Mutations in a helical minibinder against a peptide ABC transporter substrate-binding protein

The starting design is a helical minibinder of 86 residues with no well-defined position on its target, a peptide ABC transporter substrate-binding protein. All structures and binding outcomes here are computed, and none has been measured.

Target sequence: MINYMVEIIYSEKISEVENMLKIENIQYEFTSRDGFIFFGFYDMTDAYRFETLCSDEKIRFKRI

Starting design: SSSSSAAVRRRAELFDELRRRADALAADVPDDDSEAHLDIALEVYKEIRAGLETELDKKLARLAAYDLMRAIEREGEEARRRREQQ

A model of the two together, with the target as the first chain:
């Protein structure tokens, strides 16, 4: 599983990313902890689709 | 609809440009190193997207980038399978 960490300050933009992931039928895990949002992907291509969406929305992320 | 065929052509044109640039930058990257190829594809996408003017072109470029990422993963899988058979 490929994991990402995003600050919760991006929550409004993340809602849009989640909508796009669901429209594209991308399976992902979502959790929130200590002011951060965590995404997990099972497929490397899906992980890069997430990075693409974040880049488009100007969301900073860290792969962990 | 007939307008959707123009979008399909534009997406294919953007795919070809993405592929051409990505292949040039990845000339020394082994075919089985999918992560390196995907990293390059994403950076090429960012460059091409930055030069596009319409929201439609930007959307089509993102879809073309997804097409390229799928191709890269498929090619990497095939290369790894070939290596295992040697």
């Amino acid at each position: 599983m490929i994991n990402y960490m995003v600050e919760i300050i991006y929550s409004e933009k993340i809602s849009e990313v989640e909508n796009m992931l669901k429209i594209e039928n991308i399976q992902y895990e979502f959790t929130s902890r200590d002011g951060f949002i965590f995404f997990g992907f099972y497929d490397m291509t899906d992980a890069y689709r997430f990075e693409t969406l974040c880049s488009d929305e100007k969301i900073r992320f860290k792969r962990i | 609809s007939s307008s959707s065929s123009a979008a399909v052509r534009r997406r294919a044109e953007l795919f070809d440009e993405l592929r051409r640039r990505a292949d040039a930058l990845a000339a020394d990257v082994p075919d089985d190193d999918s992560e390196a190829h995907l990293d390059i594809a994403l950076e090429v996408y960012k460059e091409i997207r930055a030069g596009l003017e319409t929201e439609l072109d930007k959307k089509l470029a993102r879809l073309a980038a997804y097409d390229l990422m799928r191709a890269i993963e498929r090619e990497g899988e095939e290369a790894r399978r070939r290596r295992e058979q040697q």

If we introduce Y45R in the binder's second helix, we see looser predicted binding. Neither version settles reliably on the target, so contacts cannot explain why a flexible, positive side chain does worse than the aromatic ring. The starting sequence remains the working design.

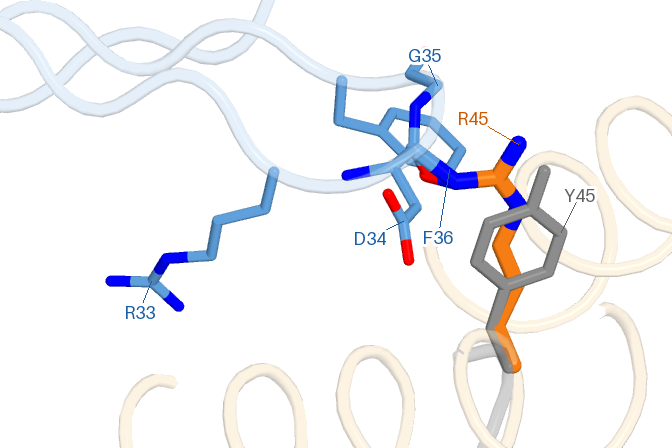
Y45R, with the old binder overlaid on the new pose, showing the old side chain in gray, the new one in orange, and target Arg33, Asp34, Gly35 and Phe36 in blue. These views use one predicted model apiece and draw its polar contacts as dashes; some don't hold up in repeat predictions, and the text doesn't count them.

Introduce K46E, one position along, and the result is a decline in predicted binding. The mutation reverses a charge, but the binder's placement is uncertain before and after, so no particular repulsion can be blamed. Lys46 stays.

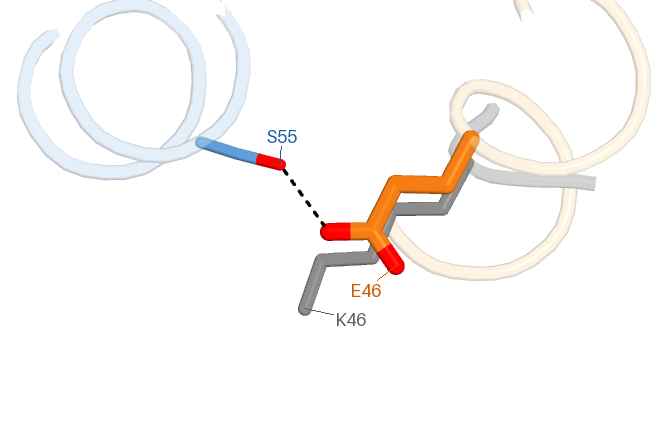
K46E, shown with target Ser55.

Within the binder's second helix, L38F leaves predicted affinity about the same. Phe38 lies against target Met44 and Tyr48, whereas the leucine had no dependable placement. These are reasonable partners for an aromatic ring, but they bring no clear gain, and the working design keeps Leu38.

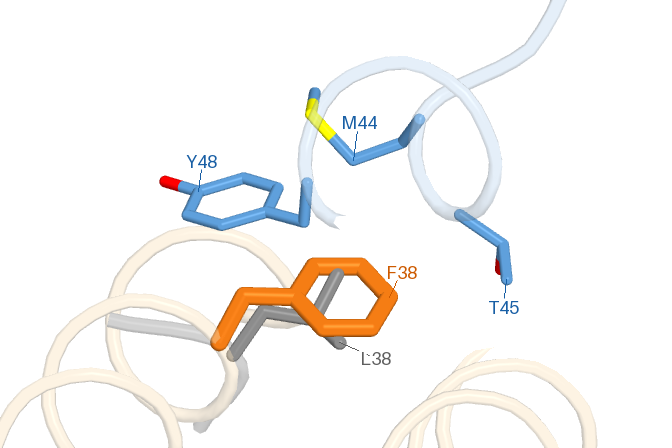
L38F, shown with target Met44, Thr45 and Tyr48.

With L42N, also in the second helix, the complex is predicted to form less readily. Asparagine is more polar than leucine and less suited to a helix. Either property could matter, though neither version docks clearly enough to tell. Leu42 is retained.

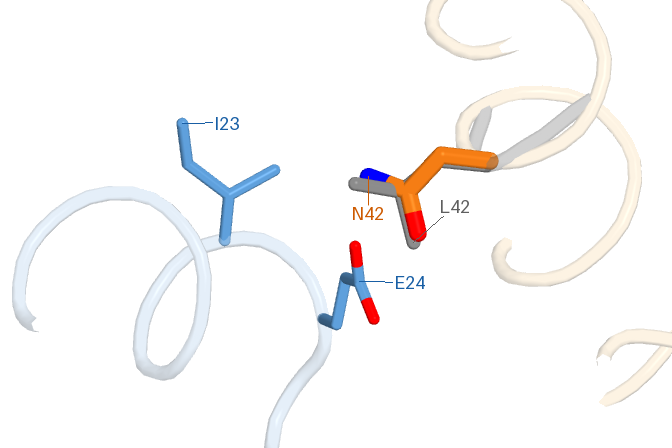
L42N, with the old binder overlaid on the new pose beside target Ile23 and Glu24.

If we make the L38V mutation, modelled binding loosens. Valine is shorter than leucine and branches next to the backbone, which may cost both reach and helix stability. There are no trustworthy contacts to check this against, and the variant is set aside.

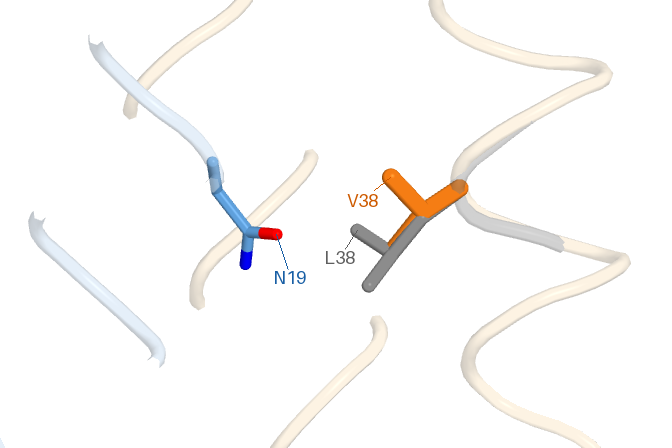
L38V, with the old binder overlaid on the new pose beside target Asn19.

Introduce S5P in the first helix and we get a large improvement in predicted binding. The binder now has a defined position, with its second and third helices against a helical patch of the target. Pro5 itself makes no consistent contact with the target, so the effect is presumably indirect. Proline restricts the backbone and is well tolerated at the beginning of a helix, where it may help order this serine-rich end. S5P enters the working design.

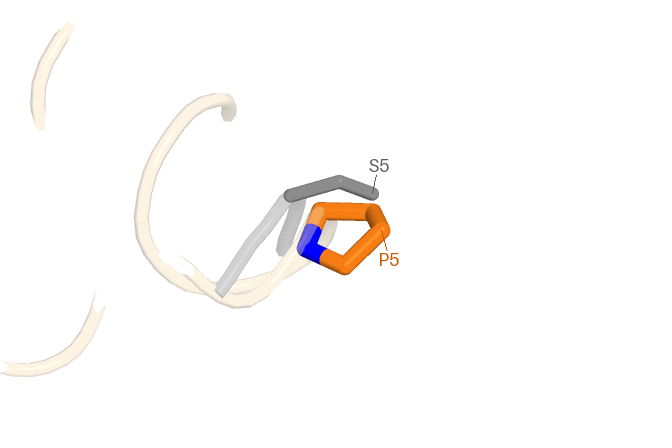
S5P, with no target residue near enough to be drawn.

In the binder carrying Pro5, Y45R sharply decreases predicted affinity. Binder Tyr45 rests against target Thr52 and Asp56 and hydrogen bonds to Asp56, while the arginine variant has no settled placement. Arginine could in principle pair with that aspartate, so the loss suggests that the ring's shape and the position of its hydroxyl matter more than added charge. Tyr45 stays.

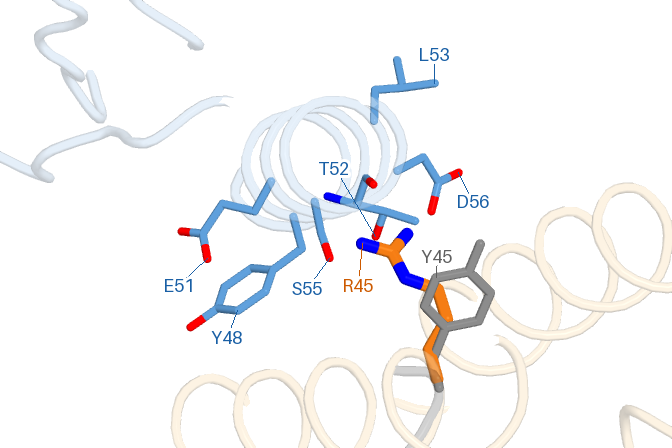
Y45R, overlaid on the earlier design's pose near target Tyr48, Glu51, Thr52 and Asp56.

With R62E in the third helix, the complex is expected to form far less readily. Binder Arg62 lies across target Thr52 and Leu53 and forms a salt bridge with Asp56. Glutamate would bring a negative charge toward that same carboxylate, a likely reason the variant loses its defined docking. The mutation is dropped.

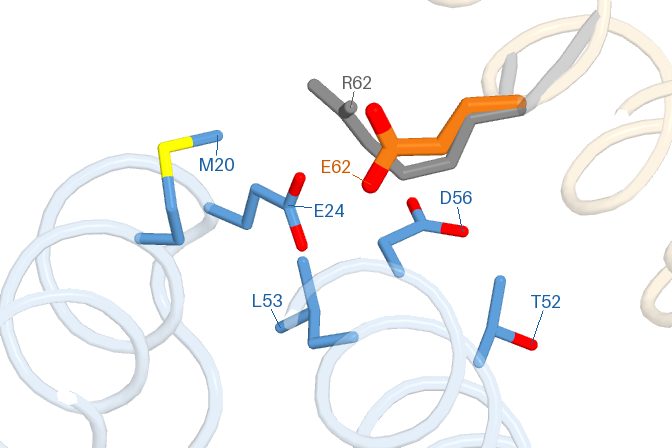
R62E, overlaid on the earlier design's pose near target Thr52, Leu53 and Asp56.

If we introduce R62L, we see much looser predicted binding, and the binder's position again becomes uncertain. Leucine brings no charge repulsion and offers a nonpolar surface, but it cannot form the salt bridge to target Asp56. Avoiding a negative charge here is apparently not enough, and Arg62 remains.

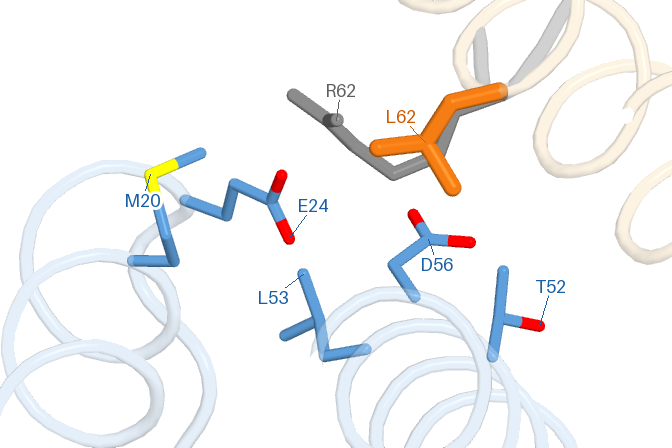
R62L, overlaid on the earlier design's pose near target Thr52, Leu53 and Asp56.

Introduce M69Q in the third helix and the result is a steep decline in computed binding. Binder Met69 sits against target Tyr48, and no reliable arrangement emerges with glutamine. The two side chains are similar in length, which points to polarity as the problem: an amide is costly to bury without good hydrogen-bond partners. The working design is unchanged.

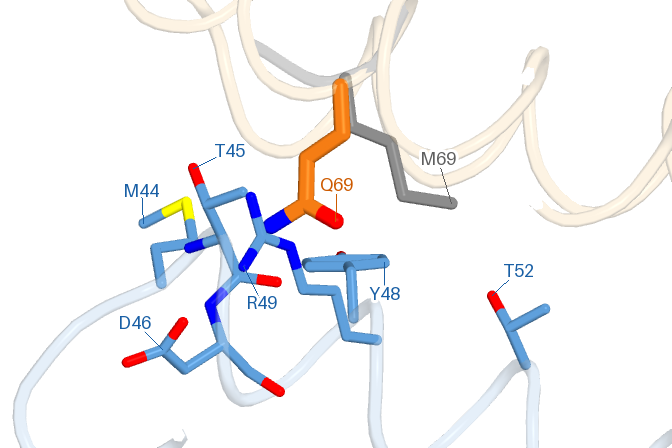
M69Q, overlaid on the earlier design's pose near target Thr45, Tyr48, Arg49 and Thr52.

Within the binder, R62F greatly lowers predicted affinity and leaves the docking unresolved. Phenylalanine offers a broad surface for target Thr52 and Leu53, but no charge for Asp56. Acidic, aliphatic and aromatic replacements all fare badly, suggesting that this position depends on arginine's combination of reach and positive charge. Arg62 is kept.

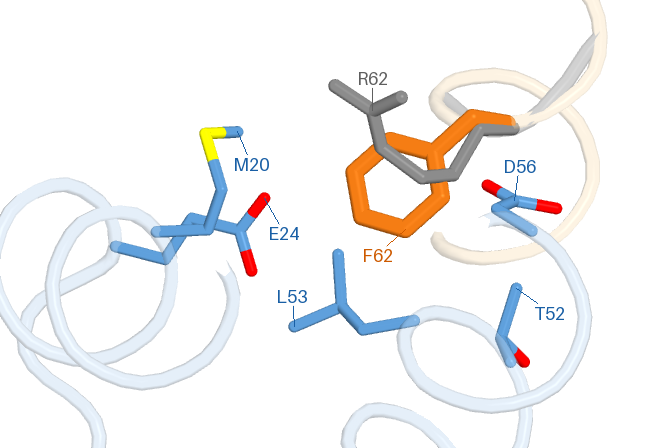
R62F, overlaid on the earlier design's pose near target Thr52, Leu53 and Asp56.

With L38M, the modelled complex forms more readily. Binder Met38 touches target Met44 and Tyr48, just as leucine does, so the gain involves no new partner. A longer, unbranched chain may fit that surface more closely. This would be consistent with short valine doing worse and rigid phenylalanine making little difference, although both were tested without Pro5. L38M joins S5P in the working design.

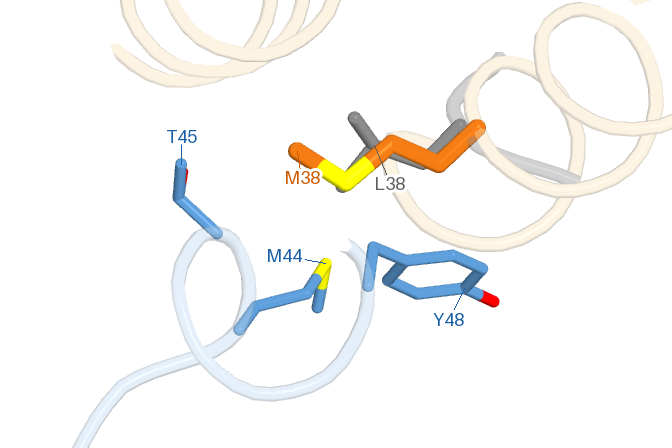
L38M, shown with target Met44, Thr45 and Tyr48.

If we make the Y66L mutation in the third helix, predicted binding becomes much looser. Binder Tyr66 hydrogen bonds to target Glu24 and fits against target Glu24, Arg49 and Thr52. The leucine variant cannot be placed with confidence. It lacks both the hydroxyl and the broad ring, and this mutation cannot separate their contributions. Tyr66 stays.

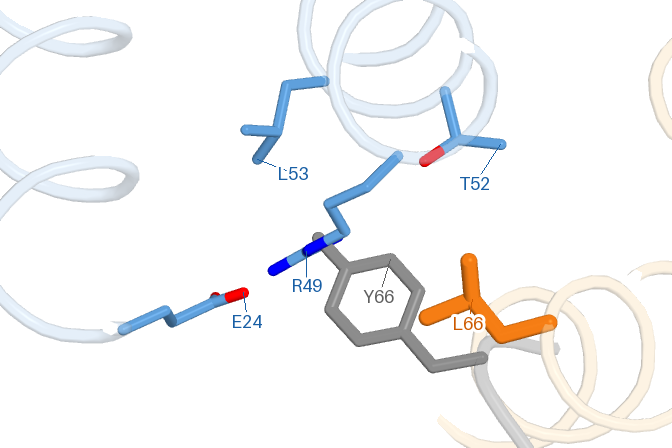
Y66L, shown with target Glu24, Arg49, Thr52 and Leu53.

Introduce M69N and we get a large drop in predicted binding. The methionine's contact with target Tyr48 gives way to an ill-defined complex. Asparagine is polar like glutamine and shorter still, which supports the idea that this position needs a substantial nonpolar surface. The variant is not carried forward.

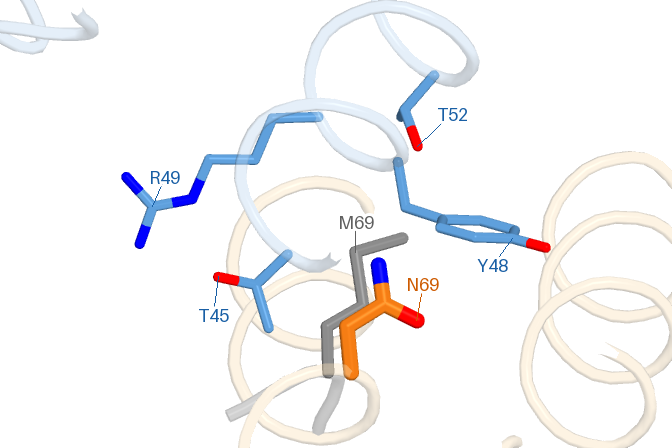
M69N, shown with target Thr45, Tyr48, Arg49 and Thr52.

In the binder's second helix, R49M strongly decreases computed affinity. Binder Arg49 contacts target Asp56 and forms a salt bridge with it, whereas the methionine variant finds no clear seat. Methionine keeps a long, flexible chain, so the missing charge is the likeliest cause. Binder Arg62 apparently cannot compensate, and the working design retains both arginines.

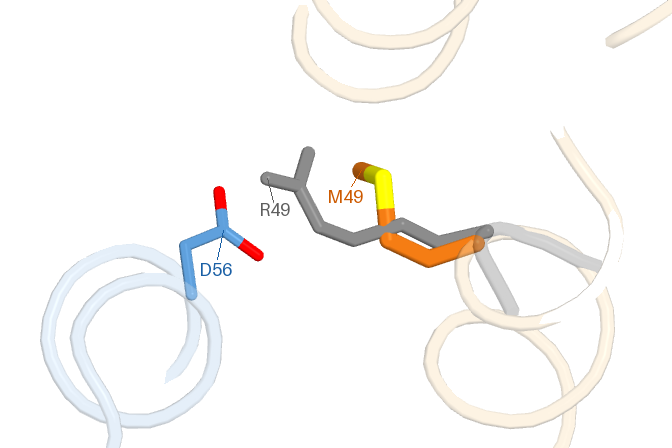
R49M, overlaid on the earlier design's pose near target Asp56.

With M69Y, the complex is predicted to form far more readily. Binder Tyr69 preserves the contact with target Tyr48 and adds a hydrogen bond to target Thr52. Its ring probably supplies the packing surface that the two amides lack, while also holding a polar group within reach of a partner. M69Y is carried forward.

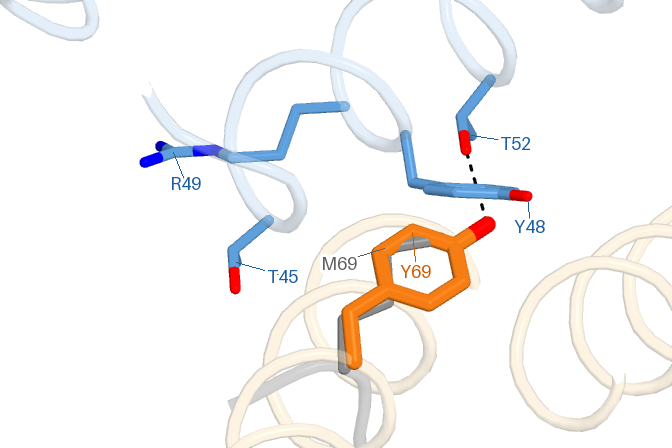
M69Y, shown with target Thr45, Tyr48, Arg49 and Thr52.

The best design of the series combines S5P, L38M and M69Y, and it ranks far above the start in predicted binding, with a confidently modelled interface.

Final design: SSSSPAAVRRRAELFDELRRRADALAADVPDDDSEAHMDIALEVYKEIRAGLETELDKKLARLAAYDLYRAIEREGEEARRRREQQ

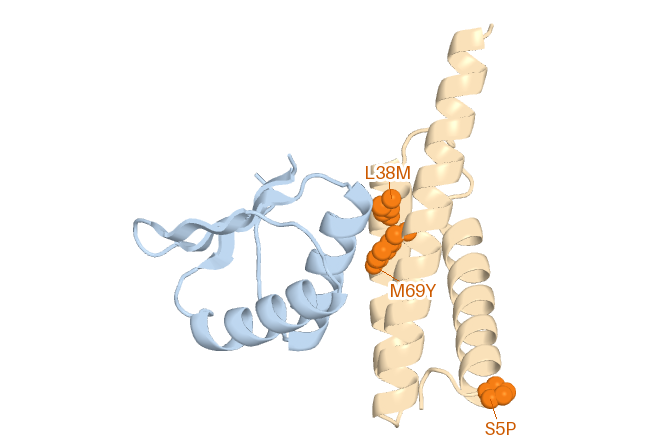
The whole final complex, with the target in pale blue, the binder in pale orange, and the side chains that differ from the start as orange spheres.

The predictions favor a binder whose second and third helices cover the target's helical surface from Met44 to Asp56. At one end, target Met44 and Tyr48 are best matched by a flexible, nonpolar methionine at binder position 38. A tyrosine at binder position 69 both packs against target Tyr48 and hydrogen bonds to Thr52. Binder Glu35 and Asp39 also hydrogen bond to Tyr48, the former through a backbone interaction, and both form salt bridges with Arg63 in a target loop. Neither is varied here, and Asp39 lies close to the like charge of target Glu51.

In the middle, the models favor binder Leu42 against target Glu51 and Thr52, with binder Tyr66 reaching target Glu24. At the other end, target Asp56 takes a hydrogen bond from binder Tyr45 and salt bridges from binder Arg49 and Arg62. Away from the interface, proline is preferred to serine at binder position 5.

The predictions argue against removing the charge of either arginine, trading binder Tyr45 or Tyr66 for a non-aromatic side chain, or placing an amide at binder position 42 or 69. Valine at binder position 38 and glutamate at 46 are also disfavored, though, like asparagine at 42, they are tested only in a binder whose placement is uncertain.